The starting design is a 72-residue helical minibinder that lays its first and third helices against the chi subunit of DNA polymerase III from a gammaproteobacterium. All structures and outcomes here are computed, so every binding label is a prediction and none is a measurement.

The target sequence is MEFYKAGTSLDEGEKFCCQFTKDLYWKNIESDEKNYIVINCEDLNQAKKLDDFLWENISDIFLPHKICNDLDSPDAPILISFPGIKHPCNKNTYLINLNPKLPSNFQDFKSSYQLVIEDGGEYQKIARESFKVCLEYGIKPNYIG

The binder starts as FNLDQYINMLQQLLDMLNRLKPSREVEETKRMVRDMMRITEEAKTASYAEQERVVAQARETALFAWRVIQSQ

Computed backbone of the complex, before any changes:
Amino acid sequence: MEFYKAGTSLDEGEKFCCQFTKDLYWKNIESDEKNYIVINCEDLNQAKKLDDFLWENISDIFLPHKICNDLDSPDAPILISFPGIKHPCNKNTYLINLNPKLPSNFQDFKSSYQLVIEDGGEYQKIARESFKVCLEYGIKPNYIG
Amino acid sequence: FNLDQYINMLQQLLDMLNRLKPSREVEETKRMVRDMMRITEEAKTASYAEQERVVAQARETALFAWRVIQSQ
Repeated sequence: MEFYKAGTSLDEGEKFCCQFTKDLYWKNIESDEKNYIVINCEDLNQAKKLDDFLWENISDIFLPHKICNDLDSPDAPILISFPGIKHPCNKNTYLINLNPKLPSNFQDFKSSYQLVIEDGGEYQKIARESFKVCLEYGIKPNYIG
Repeated sequence: FNLDQYINMLQQLLDMLNRLKPSREVEETKRMVRDMMRITEEAKTASYAEQERVVAQARETALFAWRVIQSQ
């Protein structure tokens, strides 16, 4: 379980999340693996912001991505989600958690990455609680600053 | 909006489609992508609201084309 320093503001954290997603997708296609990447946001508004940001920062490769909804089967390898919406959760799915709160199913993914916004405030406070939750599961998280 | 960025993305998808074995589905998808590229080019002189609508359409076209490519 890895915790990444993702900047010192929400905006910096969101930009870090998008770059992390691009790097992970690139690695996934290089290895010829067909894993989903789920980005877990705080809410729909944040999901829309990330969706637009990924479209407007088009890279050398096409980044097929879509916001999850309860009506459709997942039909893109990069899925943007938030609490209360159905998404893949299995050993063929990576989790990139932009939400400062660690989801209870974080161990069900192939790998889970917790992004940490060190804002000196509420995001950082919740991230410390998420780190403690990881320790309560008997897992020593690796912090990458 | 950077509409050239969307046109370039659609061109990359069209290049991928052109490398596939011809079929009804592939040829229809090529037409959709070419039409979307033309529409996006024409939107360069349109209002911001029209550009926003065209960008949404380009995004959906790109995802559809990608799914067709993956199904081959």

The site comprises a target helix carrying Asp52, Trp55 and Glu56, the following loop with Phe62 and Pro64, and a separate loop with Asp75 and Pro77. On binder helix 1, Gln5 and Tyr6 hydrogen-bond to target Glu56, Met9 rests against Trp55 and Phe62, and Leu13 touches Phe62.

On binder helix 3, Arg59 lies against target Trp55 and forms salt bridges with Asp52 and Glu56. Binder Ala62, Leu63 and Trp66 together cover the nonpolar surface made by Trp55, Phe62, Pro64 and Pro77. Binder Arg67 pairs with target Asp75, although it also comes close to the positive Lys66.

Each step mutates the parent sequence, meaning the best binder so far, and is judged against it.

We begin with R34K, and the predicted binding call is essentially unchanged. Binder position 34 lies in helix 2, and neither arginine nor lysine makes a lasting contact with the target. The mutation keeps the positive charge at a position outside the interface, which fits the lack of effect. The starting design remains the parent sequence.

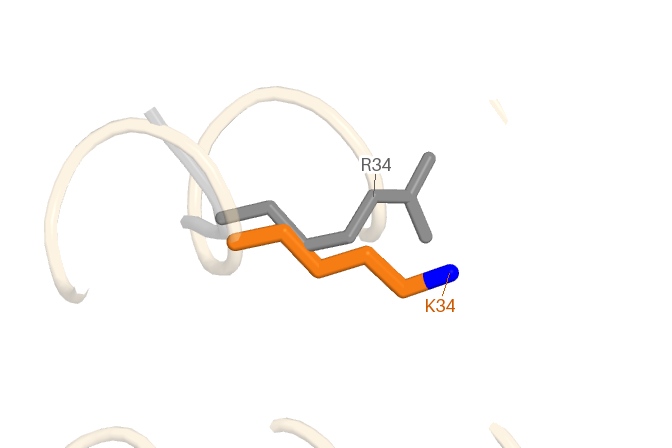
R34K with the old side chain in gray and the new one in orange; target residues, blue in these close-ups, are too distant to appear here. Only one of the repeated predictions is pictured each time, with dashes for its possible hydrogen bonds; the text goes by what most predictions agree on, which may be fewer bonds.

Next, T40V is set against the parent sequence, and the predicted advantage goes to the variant. This is also a helix 2 position, and neither side chain has a steady contact with the target. The new contacts appear elsewhere: the backbone of binder Asn2 hydrogen-bonds to target Glu56, binder Gln5 settles against that same glutamate, and binder Tyr6 against target Trp55.

Valine has nearly the shape of threonine, with a methyl in place of the hydroxyl. It may improve the binder's internal packing and so help position helix 1, but no direct contact explains the gain. T40V is carried forward. In this new parent sequence, binder Arg59 pairs with target Asp51 and Asp52.

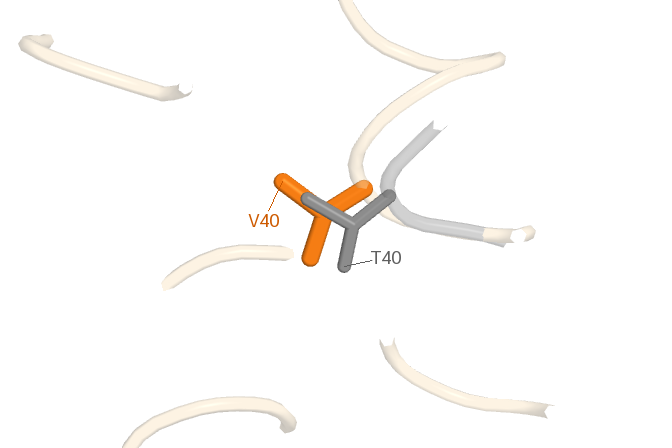
T40V, with no target residue near enough to be drawn.

L13F/W66M is predicted to be strongly affinity-reducing. On binder helix 1, Phe13 touches target Phe62 just as leucine does. On helix 3, Trp66 spans target Phe62, Pro64 and Pro77, whereas Met66 reaches only Phe62. Binder Gln5 and Gln12 also lose their hold on the target loop at Ile58 and Ser59, despite some new contacts elsewhere.

Proline rings stack well on aromatic faces, and a thin methionine offers no such face. That is a plausible cause, though this step cannot separate the two mutations. Neither is kept.

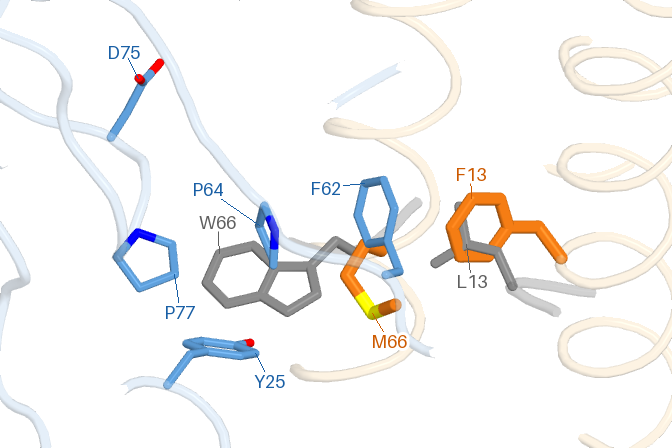
W66M and L13F with target Tyr25, Phe62, Pro64, Asp75 and Pro77.

The modelled effect of N2K/A62V on binding is highly detrimental. Lys2, in the binder's N-terminal loop, keeps the backbone hydrogen bond to target Glu56 and adds further contact with it. Val62, on binder helix 3, meets target Trp55 and Phe62 as alanine does. The only contact lost is the hydrogen bond from binder Gln12 to the backbone of target Ser59.

These contacts hardly account for so large a drop. A branched valine may crowd the two aromatic rings, and it is less favorable in a helix than alanine, but the lysine could also be responsible. The parent sequence stands.

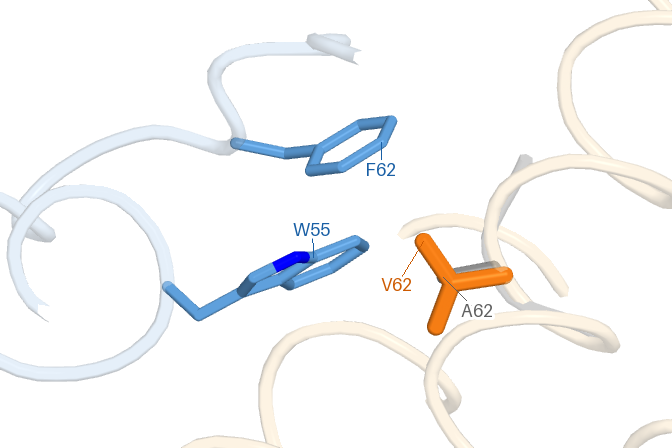
A62V beside target Trp55 and Phe62.

For R59F, the call is much weaker predicted binding than the parent sequence. Binder Arg59 does two jobs: it lies against target Trp55, and its charged tip pairs with Asp51 and Asp52. Phenylalanine can do only the first. The binder adopts a different pose, with Phe59 among target Trp55, Phe62 and Pro64.

Because this mutation is made alone, the loss belongs to position 59. The likely reading is that the salt bridges help fix the binder's orientation and that nonpolar contact does not replace them. Arginine stays.

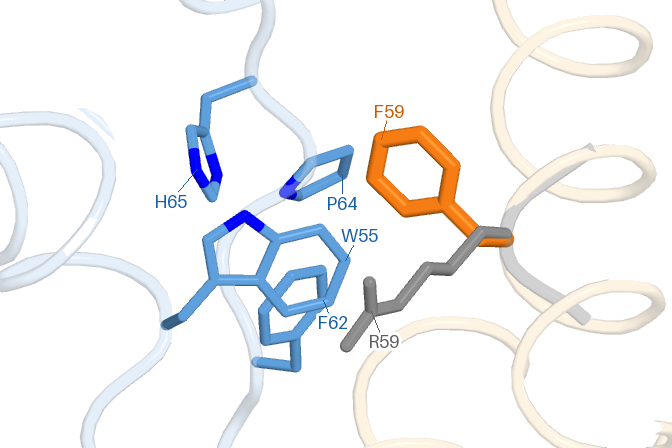
R59F with target Trp55, Phe62, Pro64 and His65, the old binder laid onto the new pose.

L13F/R59K against the parent sequence gives a large predicted advantage to the parent. The variant cannot be placed reliably on the target, so there are no new contacts to interpret. Lysine preserves the charge of binder Arg59, but it lacks the flat guanidinium group, which can share hydrogen bonds among neighboring carboxylates such as target Asp51 and Asp52.

Charge alone may therefore be insufficient. However, the bulkier Phe13 replaces a leucine that touches target Phe62 and could be doing harm itself. Both mutations are dropped.

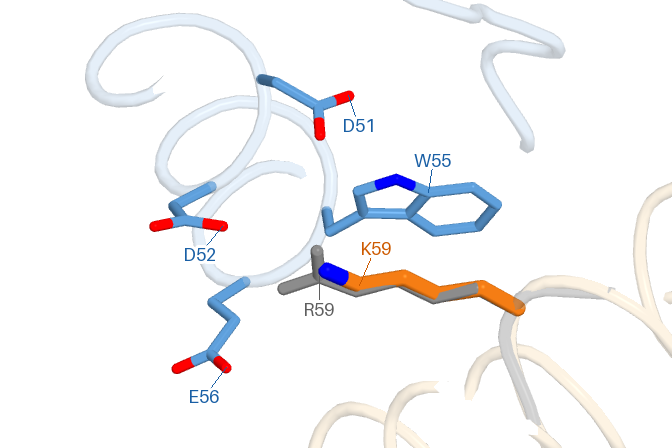
R59K near target Asp51, Asp52, Trp55 and Glu56, the variant laid onto the earlier pose.

Q12K/R59I is annotated as sharply reducing predicted affinity, and its placement on the target is also uncertain. In the parent sequence, Gln12 on helix 1 hydrogen-bonds to the backbone of target Ser59. Lysine replaces that neutral amide with a longer, charged side chain, while isoleucine at binder position 59 cannot pair with the target's aspartates. Polar anchors on both helices change at once, so their shares of the loss are unknown. The variant is set aside.

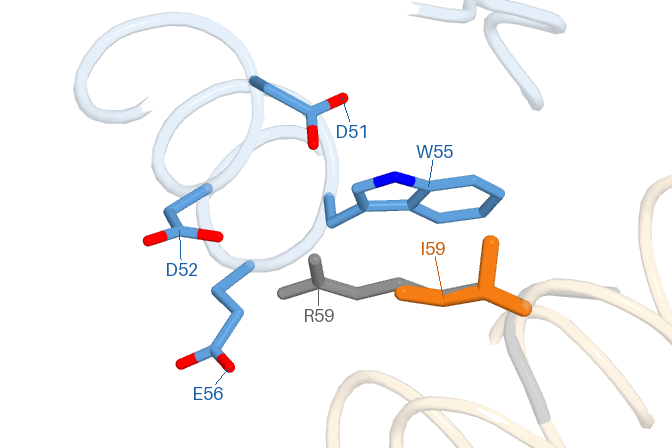
R59I near target Asp51, Asp52, Trp55 and Glu56, the variant laid onto the earlier pose.

R59Y/W66Y has a very unfavorable computed effect on binding, with no dependable docking arrangement. Tyrosine at binder position 59 can donate a hydrogen bond but has no positive charge for target Asp51 and Asp52. At binder position 66 it keeps an aromatic face, although one smaller than the tryptophan's that covers target Phe62, Pro64 and Pro77. Losing the arginine could be enough to explain the result, so we learn little about Tyr66 itself. Neither tyrosine is retained.

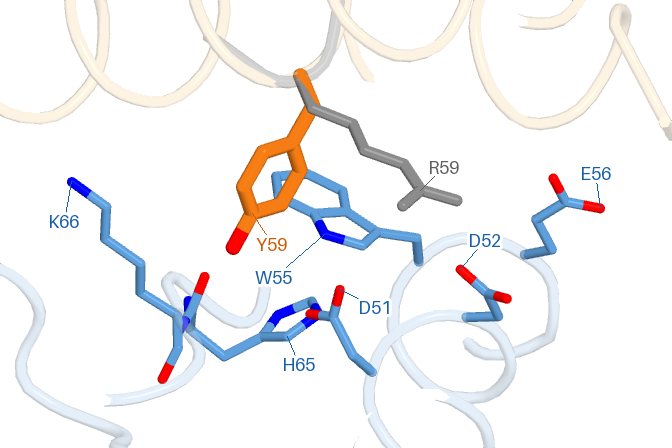
R59Y near target Asp51, Asp52, Trp55, Glu56, His65 and Lys66, the variant laid onto the earlier pose.

With N2Y/W66I, predicted binding is greatly weakened, and no trustworthy pose emerges. Binder Asn2 contacts target Glu56 through its own backbone, which tyrosine could in principle still do. Isoleucine at binder position 66 is hydrophobic but compact, and probably cannot span the target's Phe62 and the two prolines. This fits the earlier Met66 variant, though a second mutation again clouds the attribution. We keep the parent sequence.

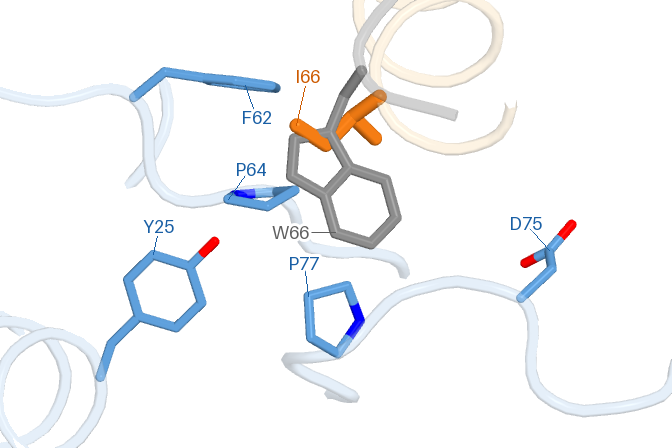
W66I with target Tyr25, Phe62, Pro64, Asp75 and Pro77.

Comparing Q5W/R59V with the parent sequence, the prediction favors the parent by a wide margin and leaves the variant's position unresolved. Binder Gln5 normally fits against target Glu56 and Ser59 and hydrogen-bonds to the backbone of Ile58. A bulky tryptophan may fit that polar spot poorly, and valine at binder position 59 has neither arginine's reach nor its charge. Either could contribute, and both are discarded.

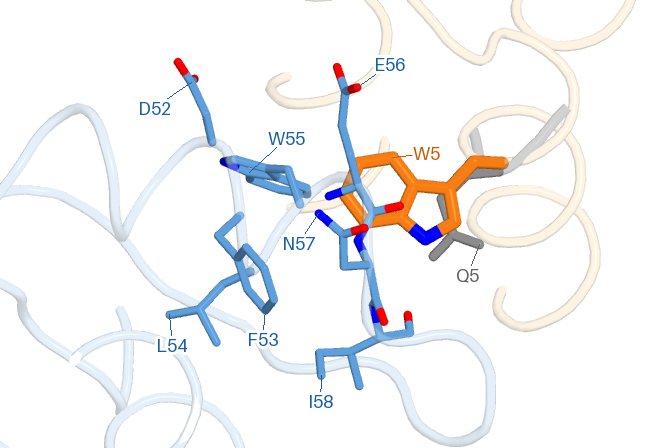
Q5W near target residues Asp52 through Ile58, the variant laid onto the earlier pose.

M9F/L63F is predicted to be roughly affinity-neutral. On binder helix 1, Phe9 keeps methionine's contacts with target Trp55 and Phe62 and extends to Ser59, Asp60 and Ile61. On helix 3, Phe63 keeps leucine's contacts with Trp55 and Pro64 and adds His65, Lys66 and Ala76.

Binder Asn2, Gln5 and Asn8 gain hydrogen bonds to the target backbone, but Gln5 gives up its former contacts. The larger rings seem to be accommodated by rearrangement, with gains and losses cancelling. Touching more of the target does not necessarily improve a design, and the parent sequence is unchanged.

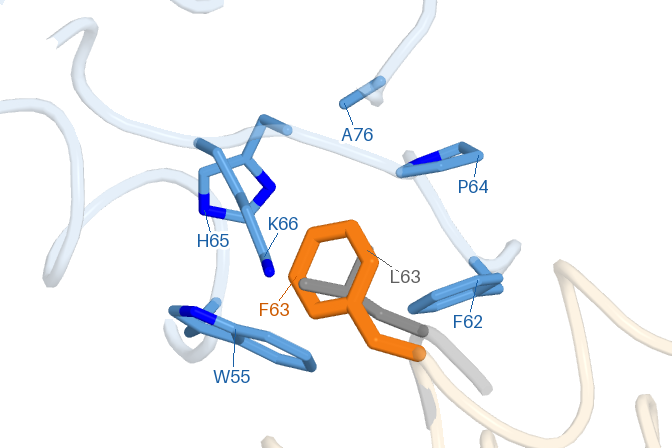
L63F with target Trp55, Phe62, Pro64, His65, Lys66 and Ala76.

The effect of R59M on predicted binding is severely detrimental. Methionine resembles the long, flexible stem of arginine without its charged end. The salt bridges to target Asp51 and Asp52 vanish, the pose changes, and binder Met59 ends up against target Trp55, Phe62 and Pro64, just as phenylalanine does. Two differently shaped nonpolar residues giving the same result supports the inference that the guanidinium group is what matters. Arg59 remains.

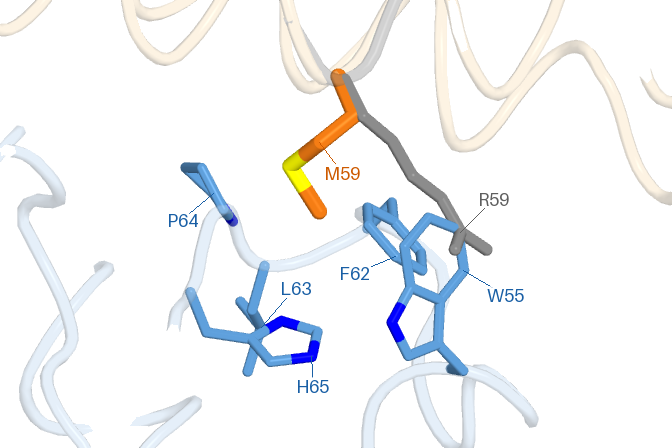
R59M with target Trp55, Phe62, Leu63, Pro64 and His65, the old binder laid onto the new pose.

For Q70E, the computed binding call is about the same as for the parent sequence. Gln70, near the end of binder helix 3, has no persistent target contact, whereas glutamate forms a salt bridge with target Lys34. An ion pair at the edge of an interface often adds little, because water already solvates both charges well, and that may be the case here. The mutation is not adopted.

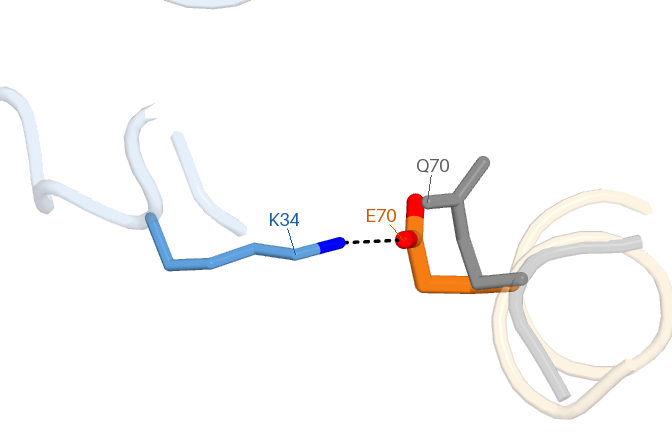
Q70E with target Lys34.

W66V versus the parent sequence ends in a large predicted advantage for the parent. Binder Val66 still touches target Phe62 and Pro64 but no longer reaches Pro77. Helix 1 is affected too: binder Gln5 and Met9 pick up contact with target Ile58, while the Asn2, Gln5 and Tyr6 contacts that appeared with T40V are lost.

This step isolates position 66. Together with the methionine, tyrosine and isoleucine variants, it suggests that the broad indole ring is needed to bridge the two target loops and keep the binder seated. Trp66 stays.

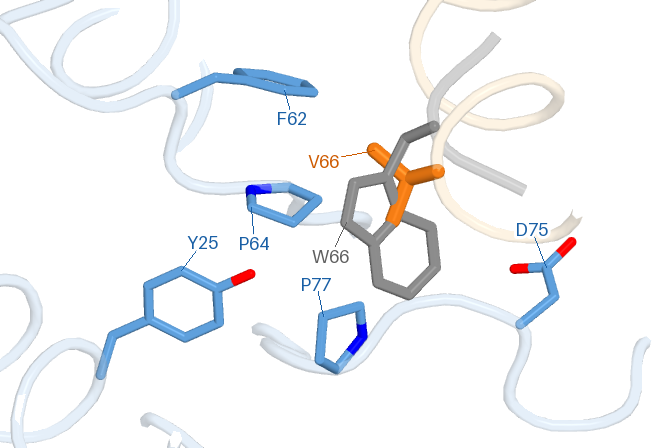
W66V with target Tyr25, Phe62, Pro64, Asp75 and Pro77.

F1P/M9N earns a predicted annotation of affinity-enhancing. Binder position 1 only grazes target Glu56, whether it is phenylalanine or proline. At binder position 9, asparagine keeps the contact with target Phe62 and exchanges methionine's packing on Trp55 for a hydrogen bond to that residue's backbone. Binder Asn2 gains a hydrogen bond to the backbone of target Glu56, while binder Gln12 gains one to the backbone of Phe62 and nestles against Ile61.

A short amide may suit this spot because it can satisfy an exposed backbone group and let helix 1 sit closer. The proline could also contribute, since neither mutation is tested alone. Both join T40V in the new parent sequence.

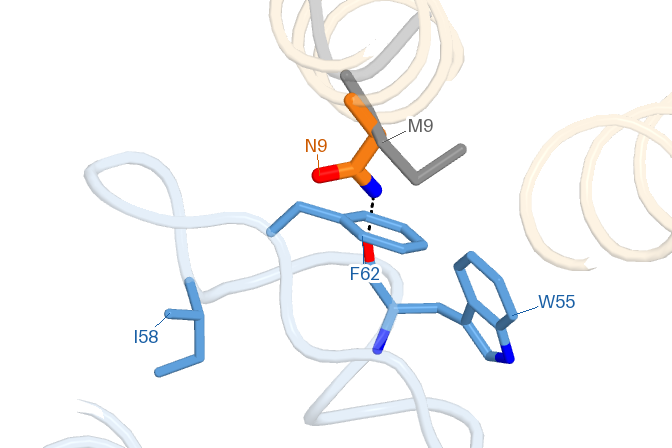
M9N with target Trp55, Ile58 and Phe62.

The modelled effect of N2F/Q5Y on binding is detrimental. Binder Phe2 still touches target Glu56 but makes none of asparagine's hydrogen bonds to it. Binder Tyr5 lies along target Glu56, Asn57 and Ile58 without glutamine's bond to the Ile58 backbone, and binder Asn8 loses its bond to the backbone of target Ser59. The pair trades hydrogen bonding for aromatic packing, which appears to be a poor exchange along this polar stretch. The amides are kept.

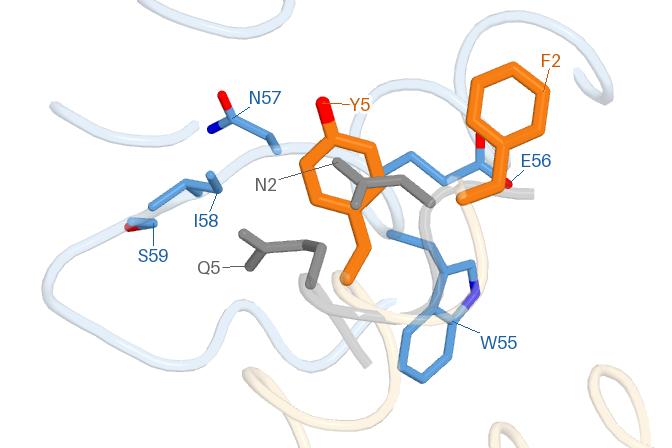
Q5Y and N2F with target Trp55, Glu56, Asn57, Ile58 and Ser59.

P1M/E52I against the parent sequence is approximately a tie in predicted binding. Methionine, like proline, only brushes target Glu56. Binder position 52, on helix 3, has no stable target contact as either glutamate or isoleucine. The tie hints that proline is not essential to the earlier gain, making Asn9 the likelier contributor without proving it. Neither mutation is carried forward.

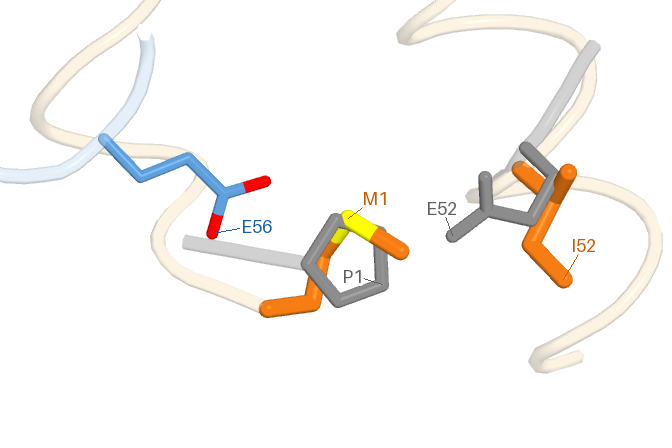
P1M and E52I with target Glu56.

The best design overall is therefore F1P/M9N/T40V, which has a confidently modelled interface and is predicted to bind far better than the starting design.

Its sequence is PNLDQYINNLQQLLDMLNRLKPSREVEETKRMVRDMMRIVEEAKTASYAEQERVVAQARETALFAWRVIQSQ

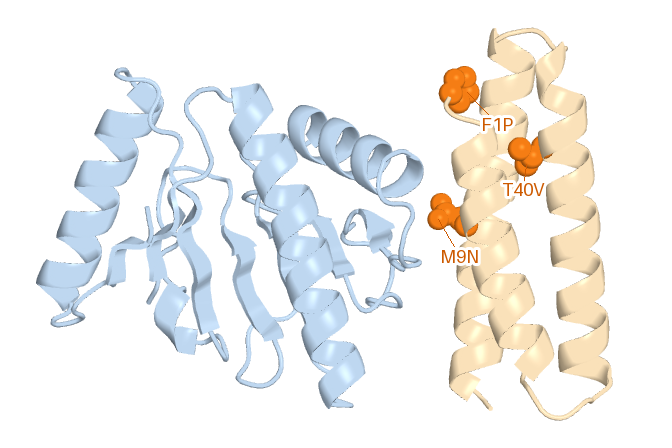
The whole final complex, with the target in pale blue, the binder in pale orange and the side chains that differ from the start as orange spheres.

For this target, the predictions favor two anchors on binder helix 3. One is arginine at position 59, lying against target Trp55 and pairing with Asp51 and Asp52. The other is tryptophan at position 66, spanning target Phe62, Pro64 and Pro77. Every variant that replaces either fares far worse, so nonpolar substitutes at 59 and smaller side chains at 66 are the clearest things to avoid.

Around these anchors, the best design keeps a small Ala62 and nonpolar Leu13 and Leu63 against the target's hydrophobic patch, with Arg67 paired to target Asp75. Enlarging binder positions 13 or 62 looks risky, although the evidence comes only from double mutants. Phenylalanines at 9 and 63 are tolerated together without predicted benefit.

Toward the binder's N-terminus and along helix 1, the predictions favor amides. Asn2, Gln5, Asn8, Asn9 and Gln12 hydrogen-bond to the target backbone between Trp55 and Phe62, supported by binder Tyr6 against Trp55 and Glu56, and aromatic replacements at 2 and 5 appear only in weaker variants. Away from the interface, valine is favored over threonine at binder position 40, while the mutations tried at 34, 52 and 70 make little predicted difference.